Engineer: The target is a DUF493 domain-containing protein from Acidiferrobacter: MATNGHDGKAPEILTFPCTIDIKAVGKHSPRFEALVHEIVSRHIGPQDLLSCTSRESRGGNYLAITLTIRATARTQLDAIYEALSARPEVLMAL

The starting antibody Fv, numbered sequentially along each chain, is: VH: QVQLVQSGAEVKKPGASVKVSCKASGYTFTNMAIHWVRQAPGQGLEWMGYIYPLSGRTKYNEKFKGKATMTSDTSASTAYMELSSLRSDDTAVYYCARYTLGGNGGLDYWGQGTTVTVSS VL: DIVMTQSPSTLSASVGDRVTITCKASQSVSDDLAWYQQKPGKAPKLLISDASNLISGVPSRFSGSGSGTEFTLTISSLQPDDFATYFCQQYYDFPVTFGQGTKLEIK

Predicted complex (target, then binder):
């Protein structure tokens, strides 16, 4: 019988407003981090970007960015993911 | 109105350090990278690196790794670049510039430049 | 490092002339190319981003074109205010690099 080591990925019922992490991965390039910041910032209030962390891949070729935001509606989150996914620079949006 | 205002000119001796400041106003400082670009007398532009103020993350041109240290103070909306172990060929104008977004690239607002002169 | 080579290095022209400045990259930079104008003693000013996107407030006589390795800045009818040095810049890969500049002088 297999164990569920990462069962914490079950769908969450979101109550707005809430704090949520937006994660984006792409080729580490001069424009990538700025692009992710701008896309997310356009869809939130000026005080709703709470923090940003990032991590380079071992070889430095990829960058993973996590933006922690105060989200106010599901349509806001959907718009953010659509905008990120529309960019070829963004390899993955979570 | 977006504005980047840099600290004043510096005259230094070889071996000294200098810290250039770049105070931002007119936008949310933490949302945008600040790049540093130098221009030696009569020369072109040379990219030194950038800092993202919110995370403190930096990326340096390898040429300046160990020479330049980029930091920021988000409460003061100010970016800094410190140059260590100055030599005469570090004499240049040093610019800070904001990286534009809009899905586009480029440095859309620049500081007025800080002249650093290194002479014996 | 991606080398950006501008041509010509110096260009003499008269008010009203159409001028073209070329920037060539040592490898493809896609559309990640900006153009700057710099006057003596002043910071550079961004004119064009992403090869062809005219920045708000920049006169429409400025235009950019190209992709990959070859890019062109065109000024359709020179004005007295346009005599300056122009730089291209790639931001496709690290380190960010600039062209050596093109000085546009009055004839």

Analyst: All structures and outcomes here are computed predictions, not measurements.

Engineer: The first mutant is light-chain Y91D, in CDR-L3, where tyrosine rests against target Pro30. Would it impair recognition?

Analyst: No, predicted recognition improves greatly, and this becomes the baseline. The aspartate forms a salt bridge with target Arg31, so charge pairing probably explains the gain.

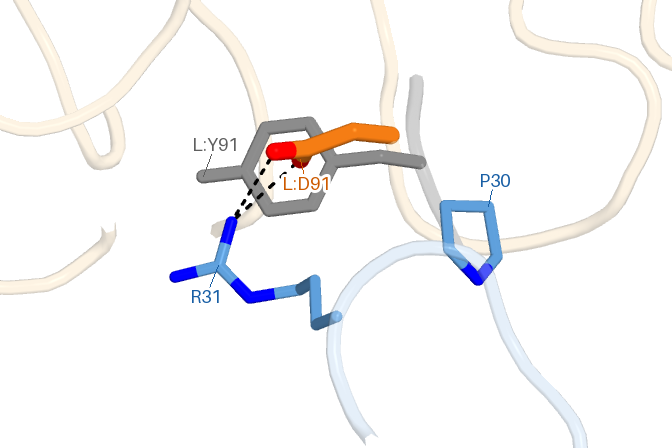
Light-chain Y91D is shown with the old side chain gray, the new one orange, and target Pro30 and Arg31 blue. Each close-up shows one of several predicted models, with close polar atoms joined by dashes; the text goes by what most predictions agree on, which may be fewer bonds.

Engineer: Next come heavy-chain Y52I and L101V with light-chain D32Y. The old tyrosine contacts target Glu33, Ala34 and His37; the leucine, target Arg31, Ala34, Leu35 and Glu38; and the aspartate pairs with target Arg31. Does this mutant bind better?

Analyst: Yes, predicted binding goes up, and all three swaps join the baseline. Isoleucine and valine both lose target Ala34, while the valine's backbone gains a hydrogen bond to target Arg87. The new tyrosine lies against target Arg31 without a salt bridge. Heavy-chain Asn31 and Met32 also gain contacts, so the overall fit may be better, but no single swap can take the credit.

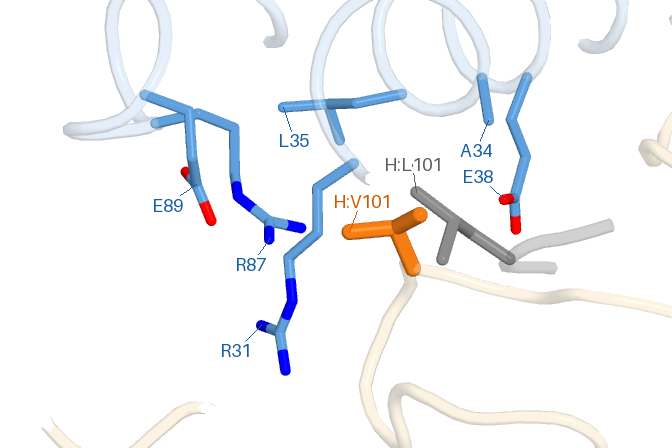
Heavy-chain L101V is shown with target Arg31, Ala34, Leu35, Glu38 and Arg87.

Engineer: Heavy-chain Arg57, in CDR-H2, has a salt bridge to target Glu33, a hydrogen bond to target Ser54 and packing against target Cys52. Is R57K favourable?

Analyst: No, it is predicted to be unfavourable. Lysine keeps both polar interactions but loses target Cys52, suggesting that arginine's reach and flat tip matter as well as its charge.

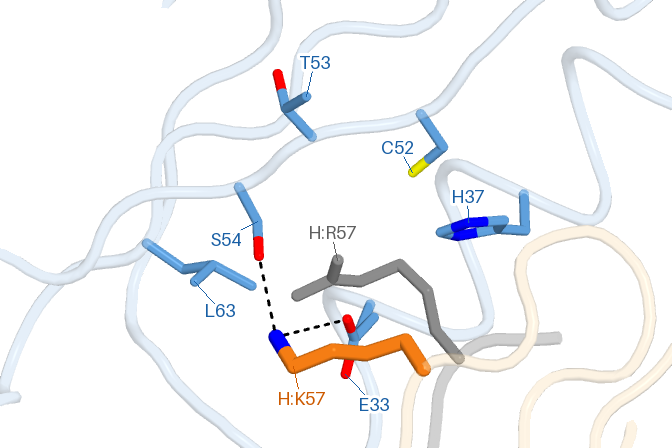
Heavy-chain R57K is shown with target Glu33, Cys52 and Ser54.

Engineer: Light-chain Tyr32, in CDR-L1, leans on target Arg31. Does Y32Q give better affinity than the baseline?

Analyst: No, predicted affinity is about equal, so tyrosine stays. Glutamine meets the same arginine, and the ring appears dispensable.

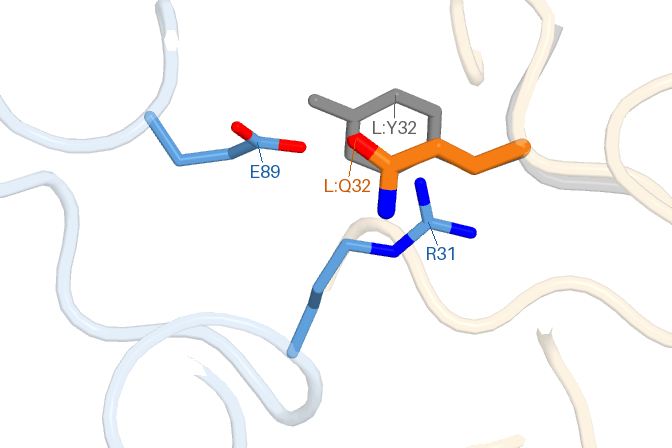
Light-chain Y32Q is shown with target Arg31 and Glu89.

Engineer: Take heavy-chain R57Y with light-chain D91T and D93S. The old residues form salt bridges with target Glu33, Arg31 and Lys27, respectively. Would recognition suffer?

Analyst: Yes, predicted recognition is severely impaired. Tyrosine still lies against target Glu33, but threonine and serine only graze the target. Losing those salt bridges probably outweighs a new one between heavy-chain Lys59 and target Glu33, though the swaps' effects cannot be separated.

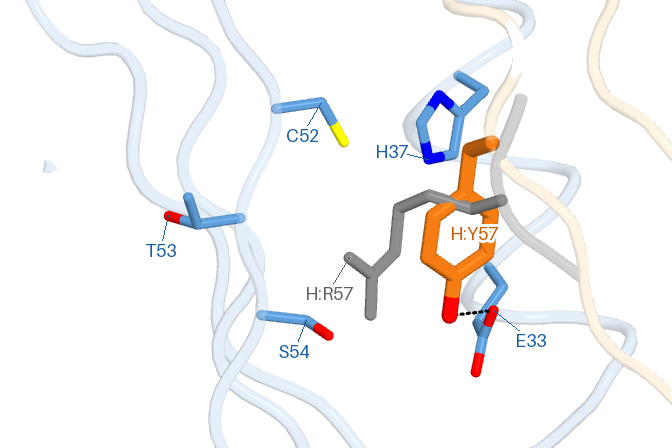
Heavy-chain R57Y is shown with target Glu33, Cys52 and Ser54.

Engineer: Is heavy-chain N31S with light-chain D91S and Y92D favourable? The asparagine hydrogen-bonds to target Ser41, the aspartate pairs with target Arg31, and the tyrosine meets target Lys27 through packing and a backbone hydrogen bond.

Analyst: No, the prediction is unfavourable. Light-chain Asp92 keeps the backbone bond and adds a salt bridge to target Lys27, but both serines make little contact. The added charge pair apparently cannot cover the losses.

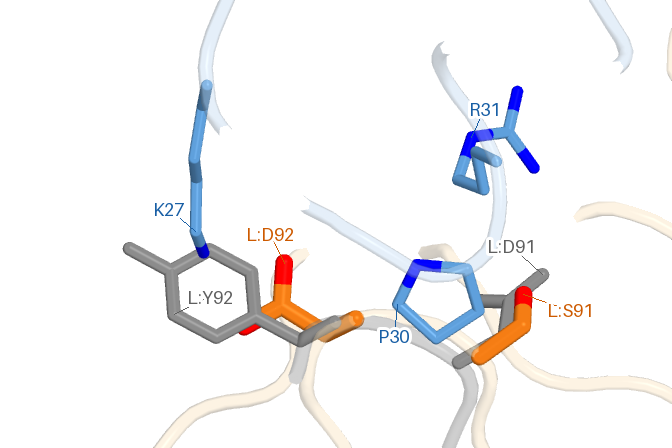
Light-chain Y92D and D91S are shown with target Lys27, Pro30 and Arg31.

Engineer: Does light-chain D91S alone, replacing the aspartate against target Pro30 and Arg31, improve on the baseline's affinity?

Analyst: No, predicted affinity is poorer. Serine only brushes those residues and has no charge to pair with the arginine, which supports the salt bridge's importance.

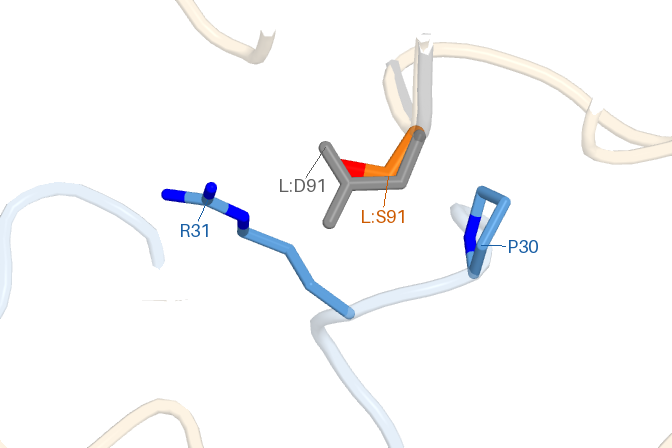
Light-chain D91S is shown with target Pro30 and Arg31.

Engineer: Heavy-chain Gly102, in CDR-H3, makes a backbone hydrogen bond to target Glu38. Does G102L make the antibody bind better?

Analyst: Yes, predicted binding rises, and the swap enters the baseline. Leucine keeps that bond and nestles against target Leu35, Glu38, Ile39, Arg42 and Arg87. It probably covers nonpolar surface that glycine leaves open, including the carbon stems of the charged residues.

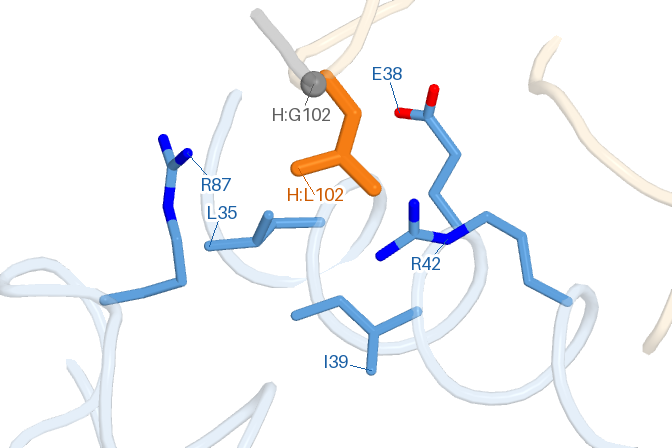
Heavy-chain G102L is shown with target Leu35, Glu38, Ile39, Arg42 and Arg87.

Engineer: Is heavy-chain R57N a favourable swap for the arginine contacting target Glu33, Cys52 and Ser54?

Analyst: No, it is modelled as unfavourable. Asparagine offers only a hydrogen bond to target Glu33. It lacks the charge and is probably too short to reach the neighbouring strand.

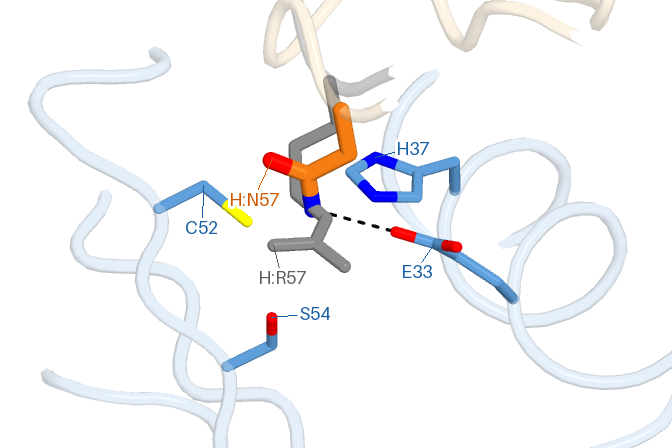
Heavy-chain R57N is shown with target Glu33, Cys52 and Ser54.

Engineer: Heavy-chain Leu102 covers the patch around target Leu35 and Ile39. Does L102Q give better affinity?

Analyst: No, predicted affinity is far poorer. Glutamine retains only the contact with target Arg42 and loses the backbone bond to target Glu38. Its polar amide seems ill suited to this greasy patch.

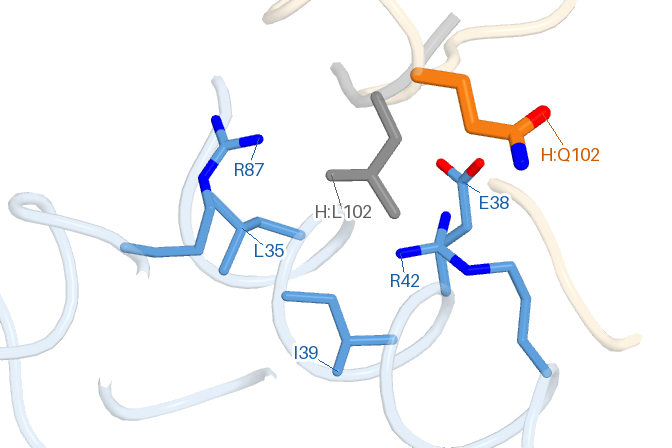
Heavy-chain L102Q is shown with target Leu35, Glu38, Ile39 and Arg42.

Engineer: Heavy-chain Tyr99, in CDR-H3, sits against target Arg31 and Ala34. Would Y99F impair recognition?

Analyst: No, predicted recognition stays steady, and the baseline keeps tyrosine. Phenylalanine makes the same contacts, so the hydroxyl seems to add little.

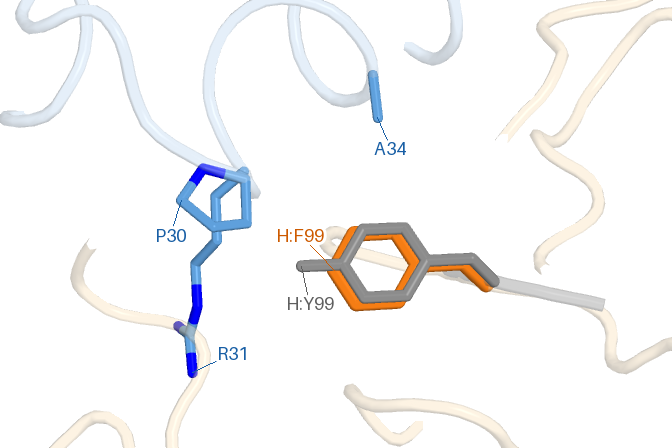
Heavy-chain Y99F is shown with target Pro30, Arg31 and Ala34.

Engineer: Light-chain Tyr92, in CDR-L3, holds target Lys27 by packing and a backbone bond. Does Y92W strengthen binding?

Analyst: No, predicted binding is about the same, so the swap is left out. Tryptophan preserves both interactions, and its larger ring finds no new partner.

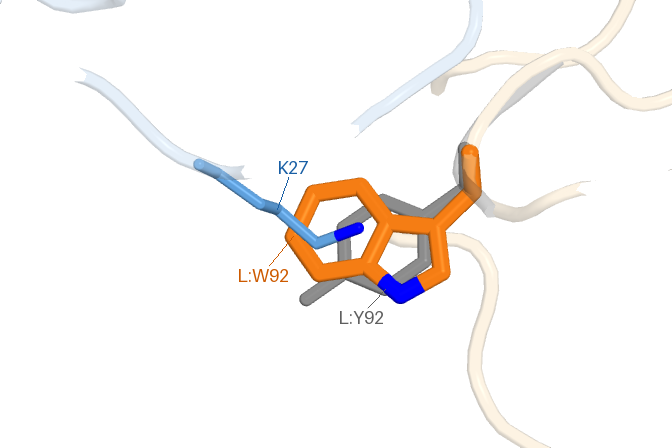
Light-chain Y92W is shown with target Lys27.

Engineer: Is heavy-chain L102D favourable? The leucine touches target Arg42 and Arg87 as well as Leu35, Glu38 and Ile39.

Analyst: No, it is computed to be unfavourable. Aspartate only skims target Glu38 and Arg42 and forms no salt bridge. Lost nonpolar packing is again the likely cost, though the contacts don't explain why glutamine fares worse.

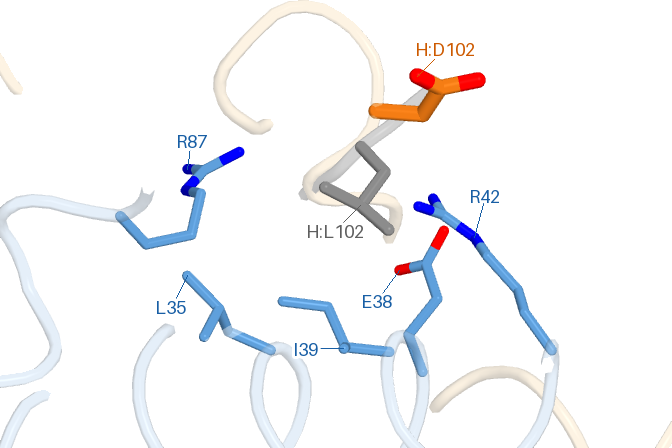
Heavy-chain L102D is shown with target Leu35, Glu38, Ile39, Arg42 and Arg87.

Engineer: Light-chain Val96, in CDR-L3, touches target Pro30. Does V96I beat the baseline's affinity?

Analyst: No, expected affinity is about equal, and valine stays. Isoleucine makes the same contact. The salt bridge from light-chain Asp93 to target Lys27 disappears, hinting that it is not essential.

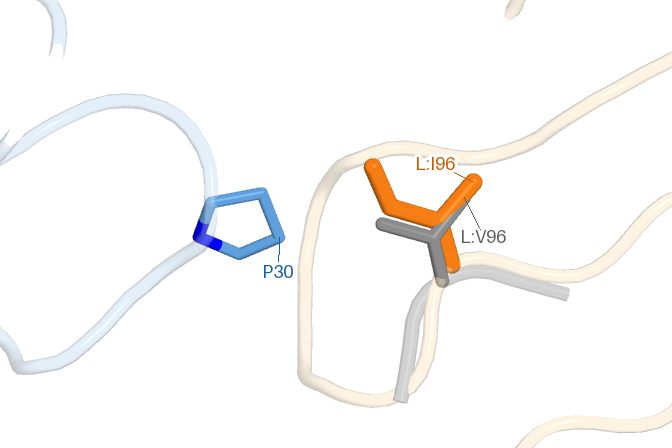
Light-chain V96I is shown with target Pro30.

Engineer: Heavy-chain R57S replaces the arginine spanning target Glu33, Cys52 and Ser54. Would that impair recognition?

Analyst: Yes, predicted recognition is impaired. Like asparagine, serine just hydrogen-bonds to target Glu33, probably a poor substitute for arginine's charge and reach.

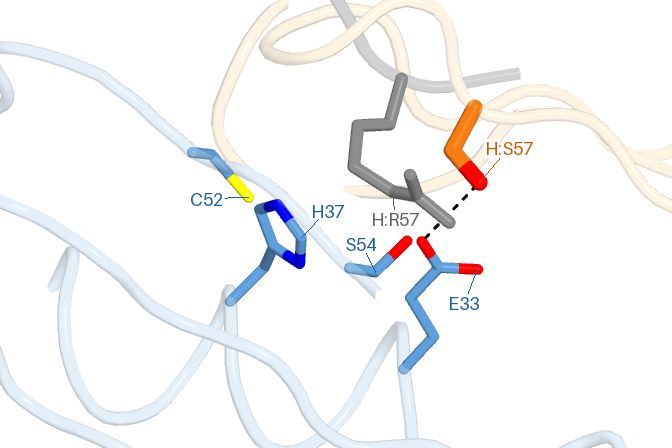
Heavy-chain R57S is shown with target Glu33, Cys52 and Ser54.

Engineer: Light-chain Y92F removes the hydroxyl from the tyrosine against target Lys27. Does it bind better?

Analyst: No, modelled binding stays about the same, and tyrosine remains. The packing and backbone bond both persist, so neither appears to need the hydroxyl.

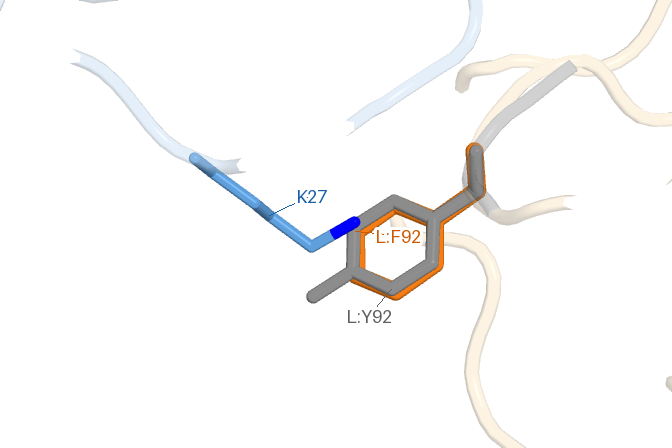
Light-chain Y92F is shown with target Lys27.

Engineer: Consider heavy-chain L54I and G103K with light-chain F94W. The leucine contacts target His37, Ser41 and Leu49; the glycine grazes target Glu38; and the phenylalanine lies along target His28, Ser29 and Pro30. Is the combination favourable?

Analyst: No, it is predicted to be unfavourable. Isoleucine trades target His37 for Ile44, lysine finds no stable contact with the target, and tryptophan keeps phenylalanine's partners. Light-chain Tyr92 also loses its backbone bond to target Lys27. The fit may be disturbed, but the responsible swap is unclear.

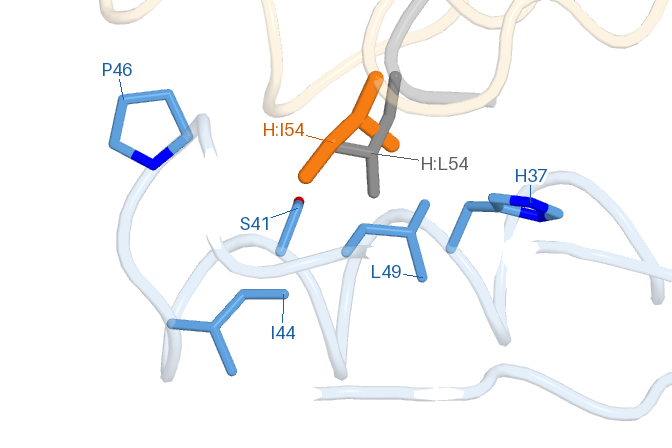
Heavy-chain L54I is shown with target His37, Ser41, Ile44 and Leu49.

Engineer: Which design comes out best overall?

Analyst: The one carrying heavy-chain Y52I, L101V and G102L with light-chain D32Y and Y91D. It has a confidently modelled interface and is predicted to bind far better than the start: VH: QVQLVQSGAEVKKPGASVKVSCKASGYTFTNMAIHWVRQAPGQGLEWMGYIIPLSGRTKYNEKFKGKATMTSDTSASTAYMELSSLRSDDTAVYYCARYTVLGNGGLDYWGQGTTVTVSS VL: DIVMTQSPSTLSASVGDRVTITCKASQSVSDYLAWYQQKPGKAPKLLISDASNLISGVPSRFSGSGSGTEFTLTISSLQPDDFATYFCQQDYDFPVTFGQGTKLEIK

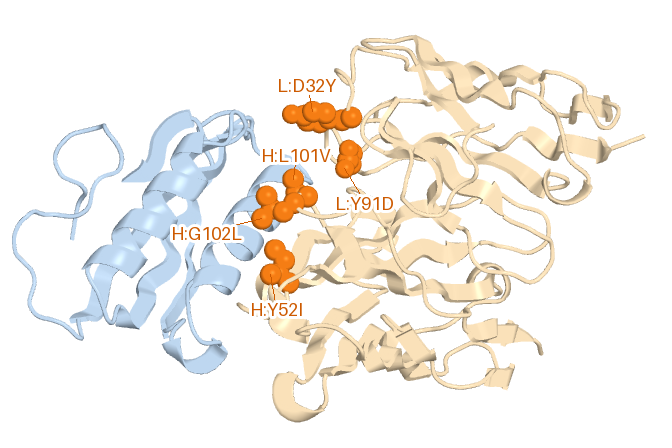
The whole final complex is shown with the target pale blue, the binder pale orange and side chains that differ from the start as orange spheres.

Engineer: What does this target want from a binder?

Analyst: The predictions favour three anchors: aspartate at light-chain 91 to pair with target Arg31, arginine at heavy-chain 57 to span target Glu33, Cys52 and Ser54, and nonpolar leucine at heavy-chain 102 against target Leu35 and Ile39.

They tolerate other aromatics at light-chain 92, glutamine at light-chain 32, isoleucine at light-chain 96 and phenylalanine at heavy-chain 99, without clear gain. They argue against removing the charge at light-chain 91, placing polar side chains at heavy-chain 102, or replacing heavy-chain Arg57, even with lysine.